The target is the ethyl tert-butyl ether degradation protein EthD.

Target sequence: MIKVTALYRWREGATFNHDYYHGEHMRIARAALQPLGLLRLESDRVLYPGEPRPGQVVALTNAFFGNLTQAQTAAKQTAAVLMADVPNYTNIAPESYIAQLNEHSLTTAA

Starting minibinder sequence: SVYDNFTKEELFYARKAYEALKEFLKARGKREFEDLSFDEMLELVDEPFANPELQVFLHIINGRPIMIVMIDGMVFGFEYDPKLDEFVRKN

The predicted pose of the binder on its target:
Amino acid sequence: MIKVTALYRWREGATFNHDYYHGEHMRIARAALQPLGLLRLESDRVLYPGEPRPGQVVALTNAFFGNLTQAQTAAKQTAAVLMADVPNYTNIAPESYIAQLNEHSLTTAA
Amino acid sequence: SVYDNFTKEELFYARKAYEALKEFLKARGKREFEDLSFDEMLELVDEPFANPELQVFLHIINGRPIMIVMIDGMVFGFEYDPKLDEFVRKN
Repeated sequence: MIKVTALYRWREGATFNHDYYHGEHMRIARAALQPLGLLRLESDRVLYPGEPRPGQVVALTNAFFGNLTQAQTAAKQTAAVLMADVPNYTNIAPESYIAQLNEHSLTTAA
Repeated sequence: SVYDNFTKEELFYARKAYEALKEFLKARGKREFEDLSFDEMLELVDEPFANPELQVFLHIINGRPIMIVMIDGMVFGFEYDPKLDEFVRKN
């Protein structure tokens, strides 16, 4: 499984509307990505430390796909529509990466 | 050619976006982009992640063109104003 991450680092003069990001922006993101093989969508509001300093991550999104080709295609095809919404919640430019998910079970077989 | 990746409508608005982009970069003191050509801007729009120093997005939503400029780790939004026939900062 492939994870595409977009994260936002705090900086001088930054603003971030968490309610919009986790609400309307995620609705837009789900609608754009779901036809392109989206398996899971998560968004995080960083809770600690409470007052961000420059360089600290304040929010992020994880989008999950079955393989690298699907992830790269989805990112390229949705870049314009998703980036057009960014000014509605922040003036921070997102940083992104694509990673292979290595999930580890916490349950013991019965 | 990069022009083949854009519709006539997209190219029309890209010309207007290019003028706003040049003015913005000049006002921001970005001398390394002083000679940015229209064709180079189209290449940035076509491949927005190829240059980490300057990213340009152009998207037309229901006939409403929006340009997004990412530079210096910041996002700047511009919306086409049909009365002025130009892109203006959204803030």

Every structure and outcome here comes from computation, so each verdict reflects a predicted interface and no measured affinity.

## Variant 1: E47W/M70W

The starting design is the first reference. Its loop residue E47 grazes target K76, while M70, on strand 2, lies against target M83, A93 and P94. What happens if both become tryptophan?

Prediction: Computed binding goes down sharply, and the binder can no longer be placed reliably. A bulky ring may not fit where the flexible M70 sat, but neither mutation is tested alone. Both are dropped.

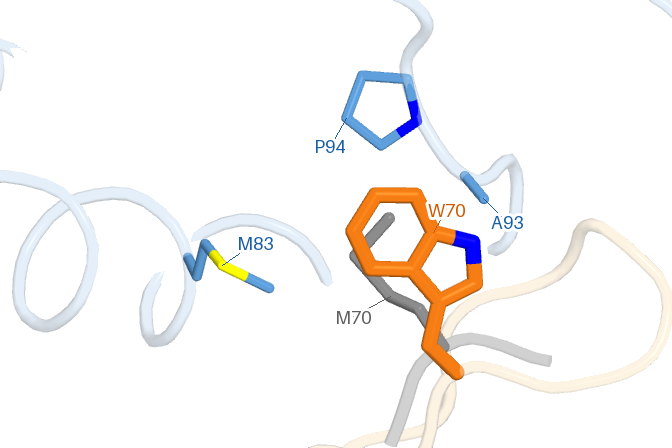
M70W is shown with target M83, A93 and P94, with the old side chain in gray, the new one in orange and target residues in blue. Only one of the repeated predictions is pictured each time, with dashes for its possible hydrogen bonds; the text counts only contacts that most of the models share.

## Variant 2: L58M

Binder L58, on strand 1, only brushes target A80. How does methionine compare?

Prediction: The mutation is predicted to be harmless, with no gain, so the reference stands. M58 meets target A80 just as lightly, suggesting that either hydrophobic side chain serves at this marginal position.

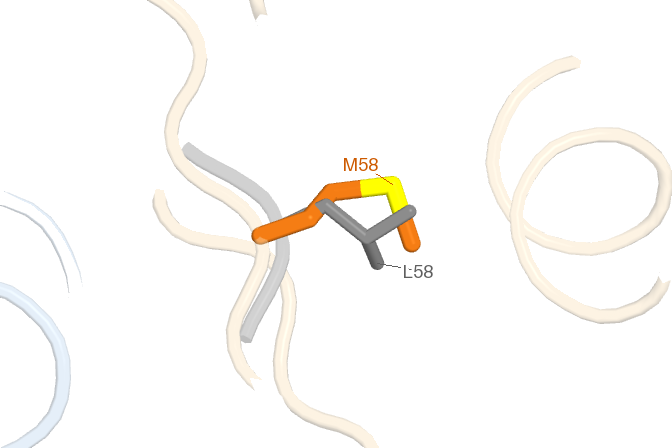
L58M is shown with no target residue near enough to draw.

## Variant 3: F49W

F49, in a binder loop, rests against target A79. What does a larger aromatic ring do?

Prediction: Predicted binding is essentially unchanged, and F49 stays. W49 makes no lasting contact with the target, so the contact with A79 probably contributes little.

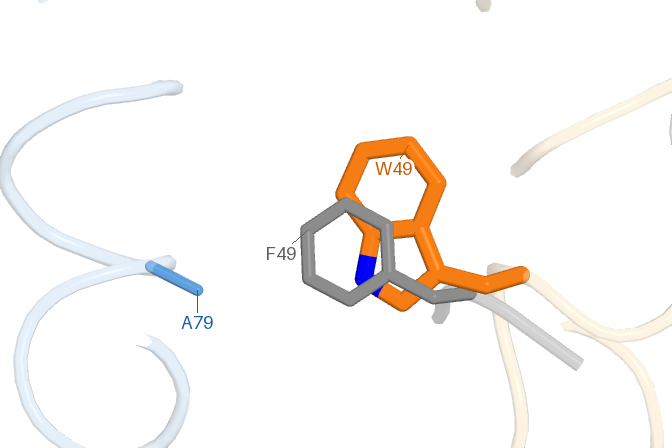
F49W is shown with target A79.

## Variant 4: I68W

I68, on binder strand 2, sits against the target's helical residues M83, A84 and P87. How does tryptophan fare here?

Prediction: The predicted effect is strongly negative, and the mutation is discarded. No dependable model of the complex emerges. The space between strand and helix is probably too tight for an indole ring.

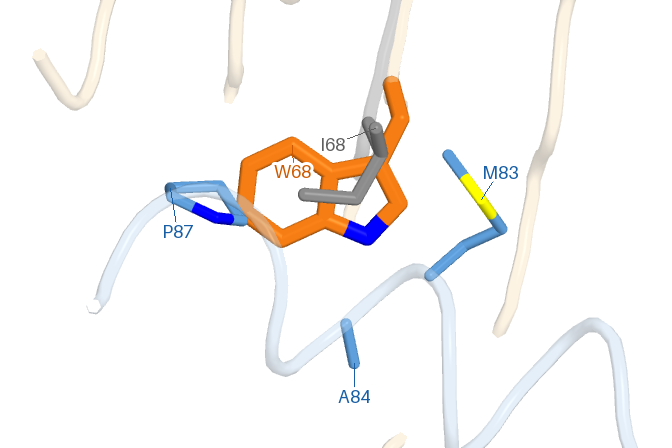
I68W is shown with target M83, A84 and P87.

## Variant 5: H59L/I68L

Binder H59, on strand 1, contacts target A80, V81 and A84, while binder I68 contacts target M83, A84 and P87. What follows from putting leucine at both positions?

Prediction: Predicted binding is greatly improved, and this variant becomes the reference. L59 touches target A80 and A84, L68 touches target M83 and P87, and binder I61 now reaches target A80. Binder F49 and F57 leave target A79, and binder M70 leaves target M83. The leucines may seat the strands better on this nonpolar helical surface, although this variant cannot divide the credit between them.

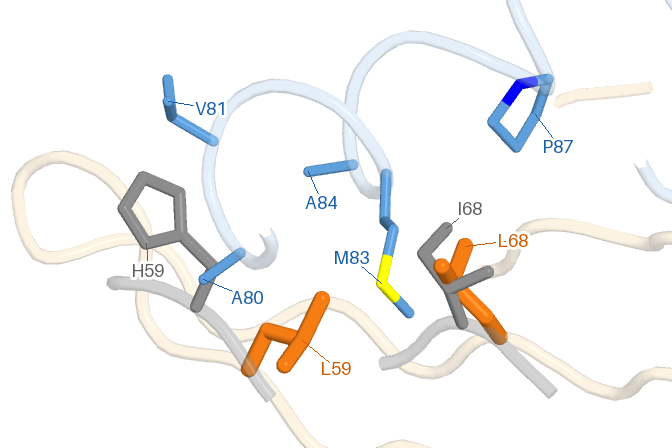
H59L/I68L is shown with target A80, V81, M83, A84 and P87.

## Variant 6: I66K/K90S

Binder I66, on strand 2, skims target A84, and the binder's loop residue K90 lightly meets target A84 and N88. What is the effect of adding one lysine and removing the other?

Prediction: Computed binding goes down, so neither mutation is kept. Neither new residue holds a target contact. Binder I61 loses target A80, while binder M70 gains target P94. A charge near the nonpolar patch, the shorter side chain at position 90, or both could be responsible.

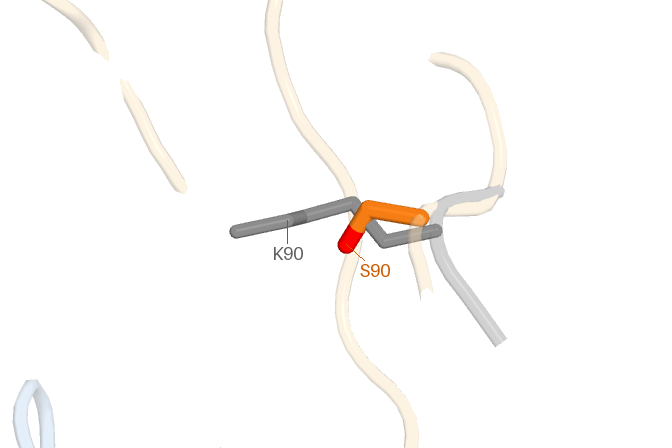
K90S is shown with the old binder laid onto the new pose and no target residue close enough to draw.

## Variant 7: M74Q

M74, on binder strand 3, lies against the target's loop residues R11 and N91. How does glutamine, similar in length but polar, compare?

Prediction: M74Q is predicted to be very harmful and is set aside. The binder's placement becomes uncertain. Methionine may cover the nonpolar parts of these target side chains in a way that an amide, which needs hydrogen-bond partners, cannot.

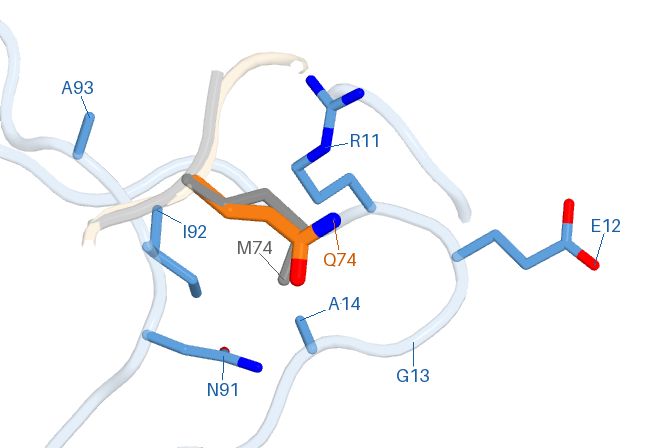
M74Q is laid onto the reference pose, with target R11, E12, G13, A14, N91, I92 and A93.

## Variant 8: L68I

Binder L68 contacts target M83 and P87. What happens if it returns to isoleucine while binder L59 remains?

Prediction: Predicted binding is greatly reduced, so L68 stays. I68 touches target M83, A84 and P87, and binder F49, F57 and M70 gain target A79, A80 and M83, respectively. Binder I61, however, loses target A80. Isoleucine branches closer to the backbone than leucine does, which may shift the sheet into a poorer fit despite the added contacts. This reversal points to I68L as an important part of the gain in variant 5.

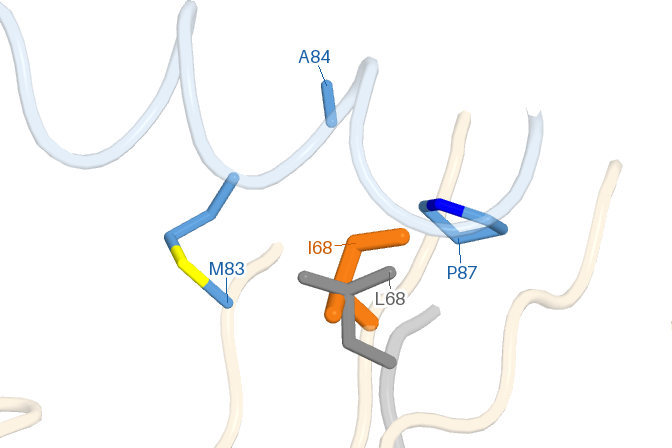
L68I is shown with target M83, A84 and P87.

## Variant 9: M74K

Binder M74 leans on target R11 and N91. What does lysine, another long, unbranched residue, do in its place?

Prediction: The predicted effect is negative and large, leaving the reference as it is. The model settles on no trustworthy arrangement. A positive charge beside target R11 could be repelled, but neutral glutamine also fares badly, so the loss of nonpolar character may be the shared cause.

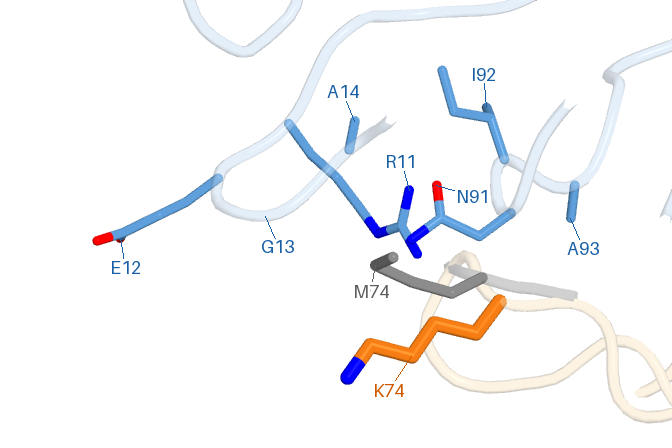
M74K is shown with target R11, E12, G13, A14, N91, I92 and A93.

## Variant 10: L68I/M74Q

Binder L68 meets target M83 and P87, and binder M74 meets target R11 and N91. How do isoleucine at 68 and glutamine at 74 behave together?

Prediction: Computed binding goes down steeply, as with each alone, and the pair is rejected. I68 contacts target A84 and P87, while Q74 keeps only target R11. Binder M70 gains target M83 and P94, binder V75 trades target A93 for V86, and binder I61 loses target A80 and A84. The fit appears disturbed at both the helix and the loops.

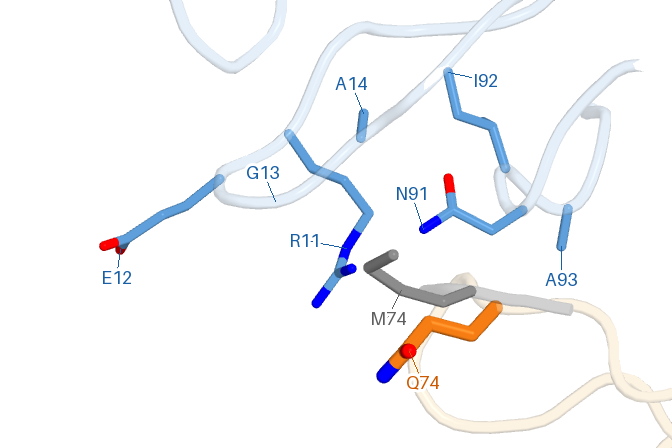
M74Q is shown with target R11, E12, G13, A14, N91, I92 and A93.

## Variant 11: I61K

I61, on binder strand 1, covers target A80, V81 and A84. What changes with lysine there?

Prediction: Predicted binding is reduced, and I61 is retained. K61 only grazes target A84 and N88. Binder F49 picks up target A79, and binder M70 picks up target M83 and P94, without making up the loss. The target's alanines and valine offer no partner for a charge, which probably explains why lysine gives up that patch.

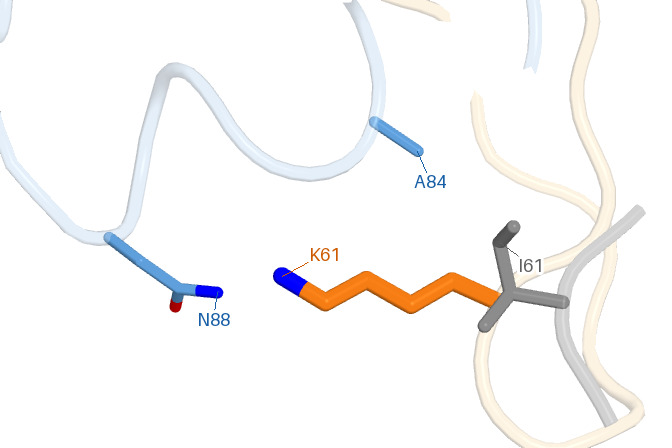
I61K is shown with target A84 and N88, with the old binder laid onto the new pose.

## Variant 12: M74I

Binder M74 extends along target R11 and N91. How does a branched hydrophobic residue fare there?

Prediction: Isoleucine is predicted to be strongly harmful, and methionine stays. The complex is too uncertain for contacts to be read. Taken with glutamine and lysine, this suggests that the site needs methionine's reach and flexibility as well as its nonpolar character.

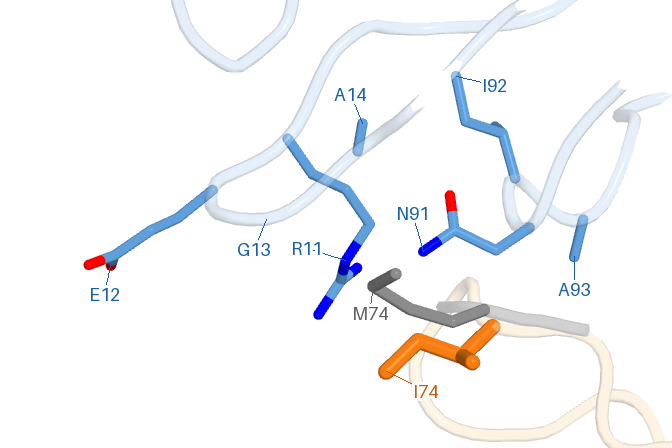
M74I is shown with target R11, E12, G13, A14, N91, I92 and A93.

## Variant 13: L68D

Binder L68 nestles against target M83 and P87. What does aspartate, which branches at the same point as leucine, do here?

Prediction: Computed binding goes far down, and the reference is kept. No reliable binding geometry is found. Burying a carboxylate against methionine and proline would strip away its water with nothing in return, a likely reason for the drop.

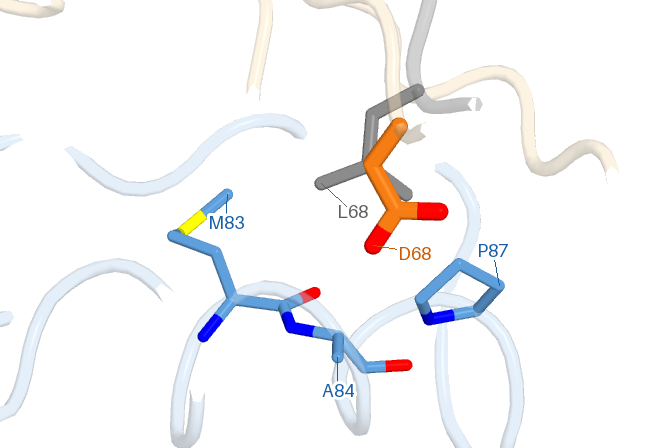
L68D is shown with target M83, A84 and P87.

## Variant 14: T7S/L68I

T7 lies in a binder loop and has no consistent contact with the target, whereas binder L68 touches target M83 and P87. What results from these two conservative mutations?

Prediction: The predicted effect is strongly negative, and neither is carried forward. S7 stays out of the interface, and I68 contacts target A84 and P87. Binder F49 and F57 gain target A79 and A80, respectively, and the backbone of binder G73 hydrogen-bonds to target R11. Binder I61 again loses target A80. L68I is the probable cause, since it produces a large drop by itself.

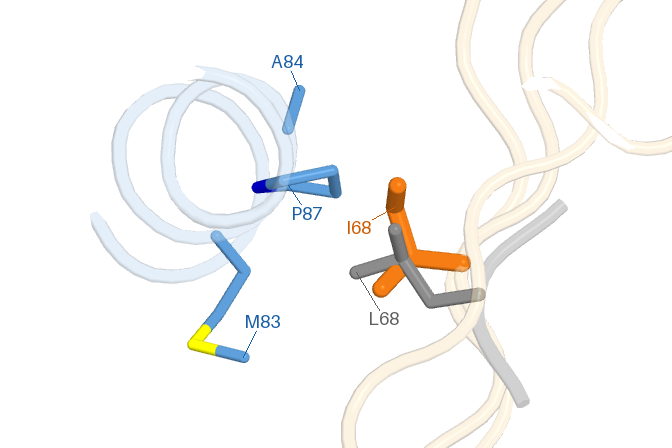
L68I is shown with target M83, A84 and P87.

## Variant 15: L59M/M74S

Binder L59 rests on target A80 and A84, and binder M74 on target R11 and N91. What if the first side chain lengthens and the second shortens?

Prediction: Predicted binding is sharply reduced, so both mutations are dropped. The binder has no well-defined position on the target. Small, polar serine is the likelier cause, given the other replacements of M74, but the effect of L59M alone is unknown.

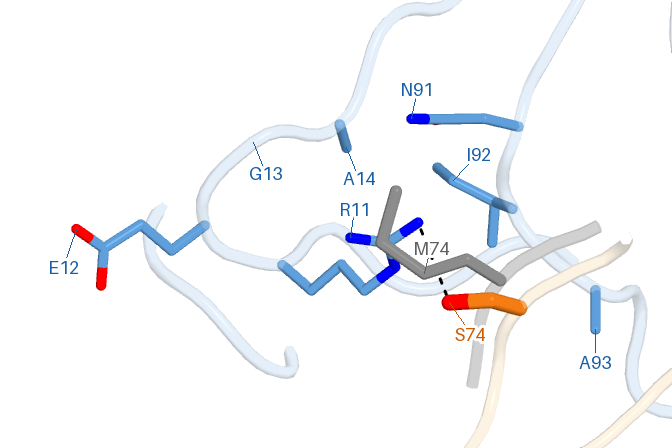
M74S is shown with target R11, E12, G13, A14, N91, I92 and A93.

## Variant 16: F57R/N91G

Binder F57, on strand 1, touches target M83. The binder's own N91, its last residue, lies against target P87 and hydrogen-bonds to the backbone of target T90. How do arginine and glycine compare?

Prediction: The pair is predicted to be very harmful and is not adopted. The modelled complex is unreliable. Arginine brings charge to a nonpolar contact, and glycine removes a side chain from the interface, so either mutation could account for the result.

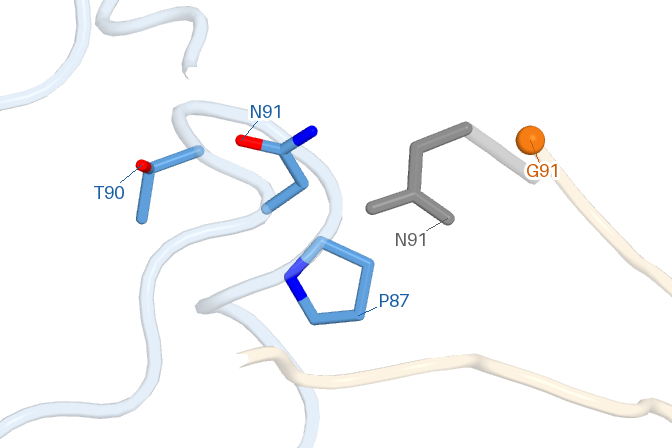
Binder N91G is shown with target P87, T90 and N91.

## Variant 17: L68W

Binder L68 contacts target M83 and P87. How does tryptophan fare at this position now that binder residue 59 is leucine?

Prediction: Computed binding goes down by a wide margin, and L68 remains. As in variant 4, the binder cannot be placed with confidence. The ring is probably too bulky for this site with either histidine or leucine at position 59.

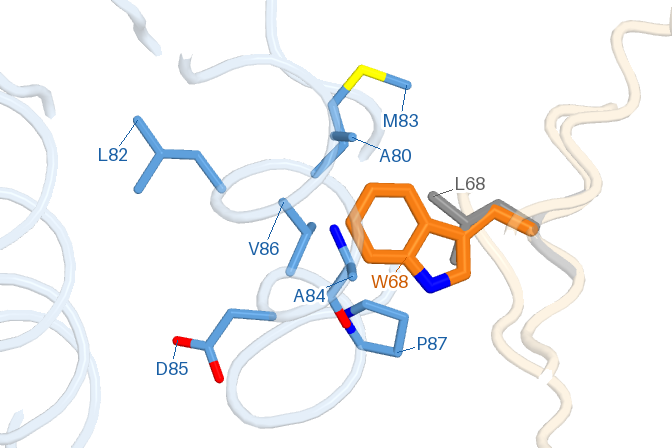
L68W is laid onto the reference pose, with target A80, L82, M83, A84, D85, V86 and P87.

## Variant 18: D72P

D72, in the loop between binder strands 2 and 3, hydrogen-bonds through its backbone to target R11. What does proline do here?

Prediction: D72P is predicted to be helpful, and this variant becomes the reference. P72 keeps the backbone hydrogen bond, which does not require the acidic side chain. Binder L68 gains target A84, while binder F57 loses target M83. Proline may stiffen the loop in a suitable shape, though the contacts alone do not explain the gain.

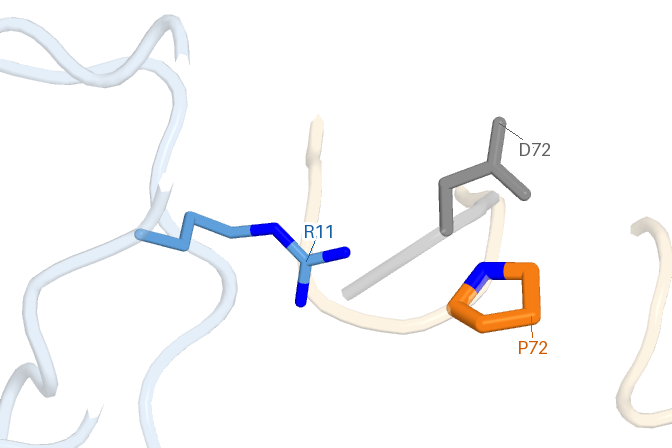
D72P is shown with target R11.

## The resulting design

The best design overall carries H59L/I68L/D72P, and its predicted binding is greatly improved over the start, with a confidently modelled interface.

Final sequence: SVYDNFTKEELFYARKAYEALKEFLKARGKREFEDLSFDEMLELVDEPFANPELQVFLLIINGRPIMLVMIPGMVFGFEYDPKLDEFVRKN

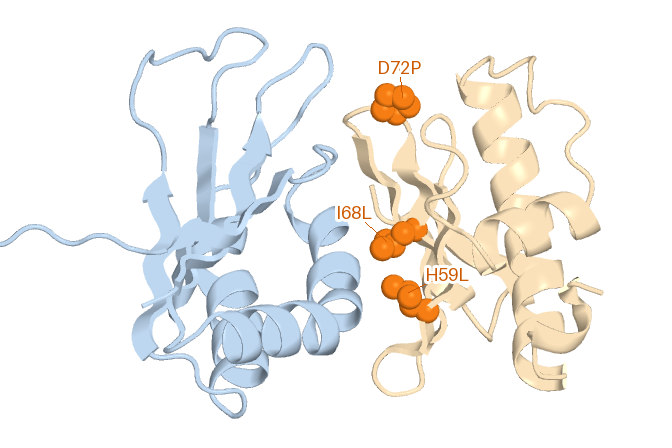
The whole final complex is shown with the target in pale blue, the binder in pale orange and the H59L/I68L/D72P side chains as orange spheres.

## What EthD wants from a binder

The predictions favor medium-sized aliphatic side chains against the target's helical patch of A80, V81, M83, A84 and P87. Binder L59, I61 and L68 supply them. Position 68 is demanding, with leucine far ahead of isoleucine, tryptophan and aspartate. Position 61 prefers isoleucine to lysine, and its contact with target A80 is lost in several poorer variants. The separate value of L59 is unresolved.

At the target's loops, the predictions favor a long, flexible, nonpolar methionine at binder position 74, against target R11 and N91. Around it, binder P72, G73 and V75 make backbone hydrogen bonds to target R11, A93 and N91, respectively, with proline preferred to aspartate at 72. At the binder's end, K90 and N91 both touch target P87 and hydrogen-bond to target N88 and T90, respectively. They look worth keeping, although neither is mutated alone.

The predictions argue against charge facing the helical patch, a bulky ring or branching near the backbone at binder position 68, and polar or branched replacements for binder M74. Binder positions 49 and 58 tolerate the conservative mutations tried, with no predicted benefit.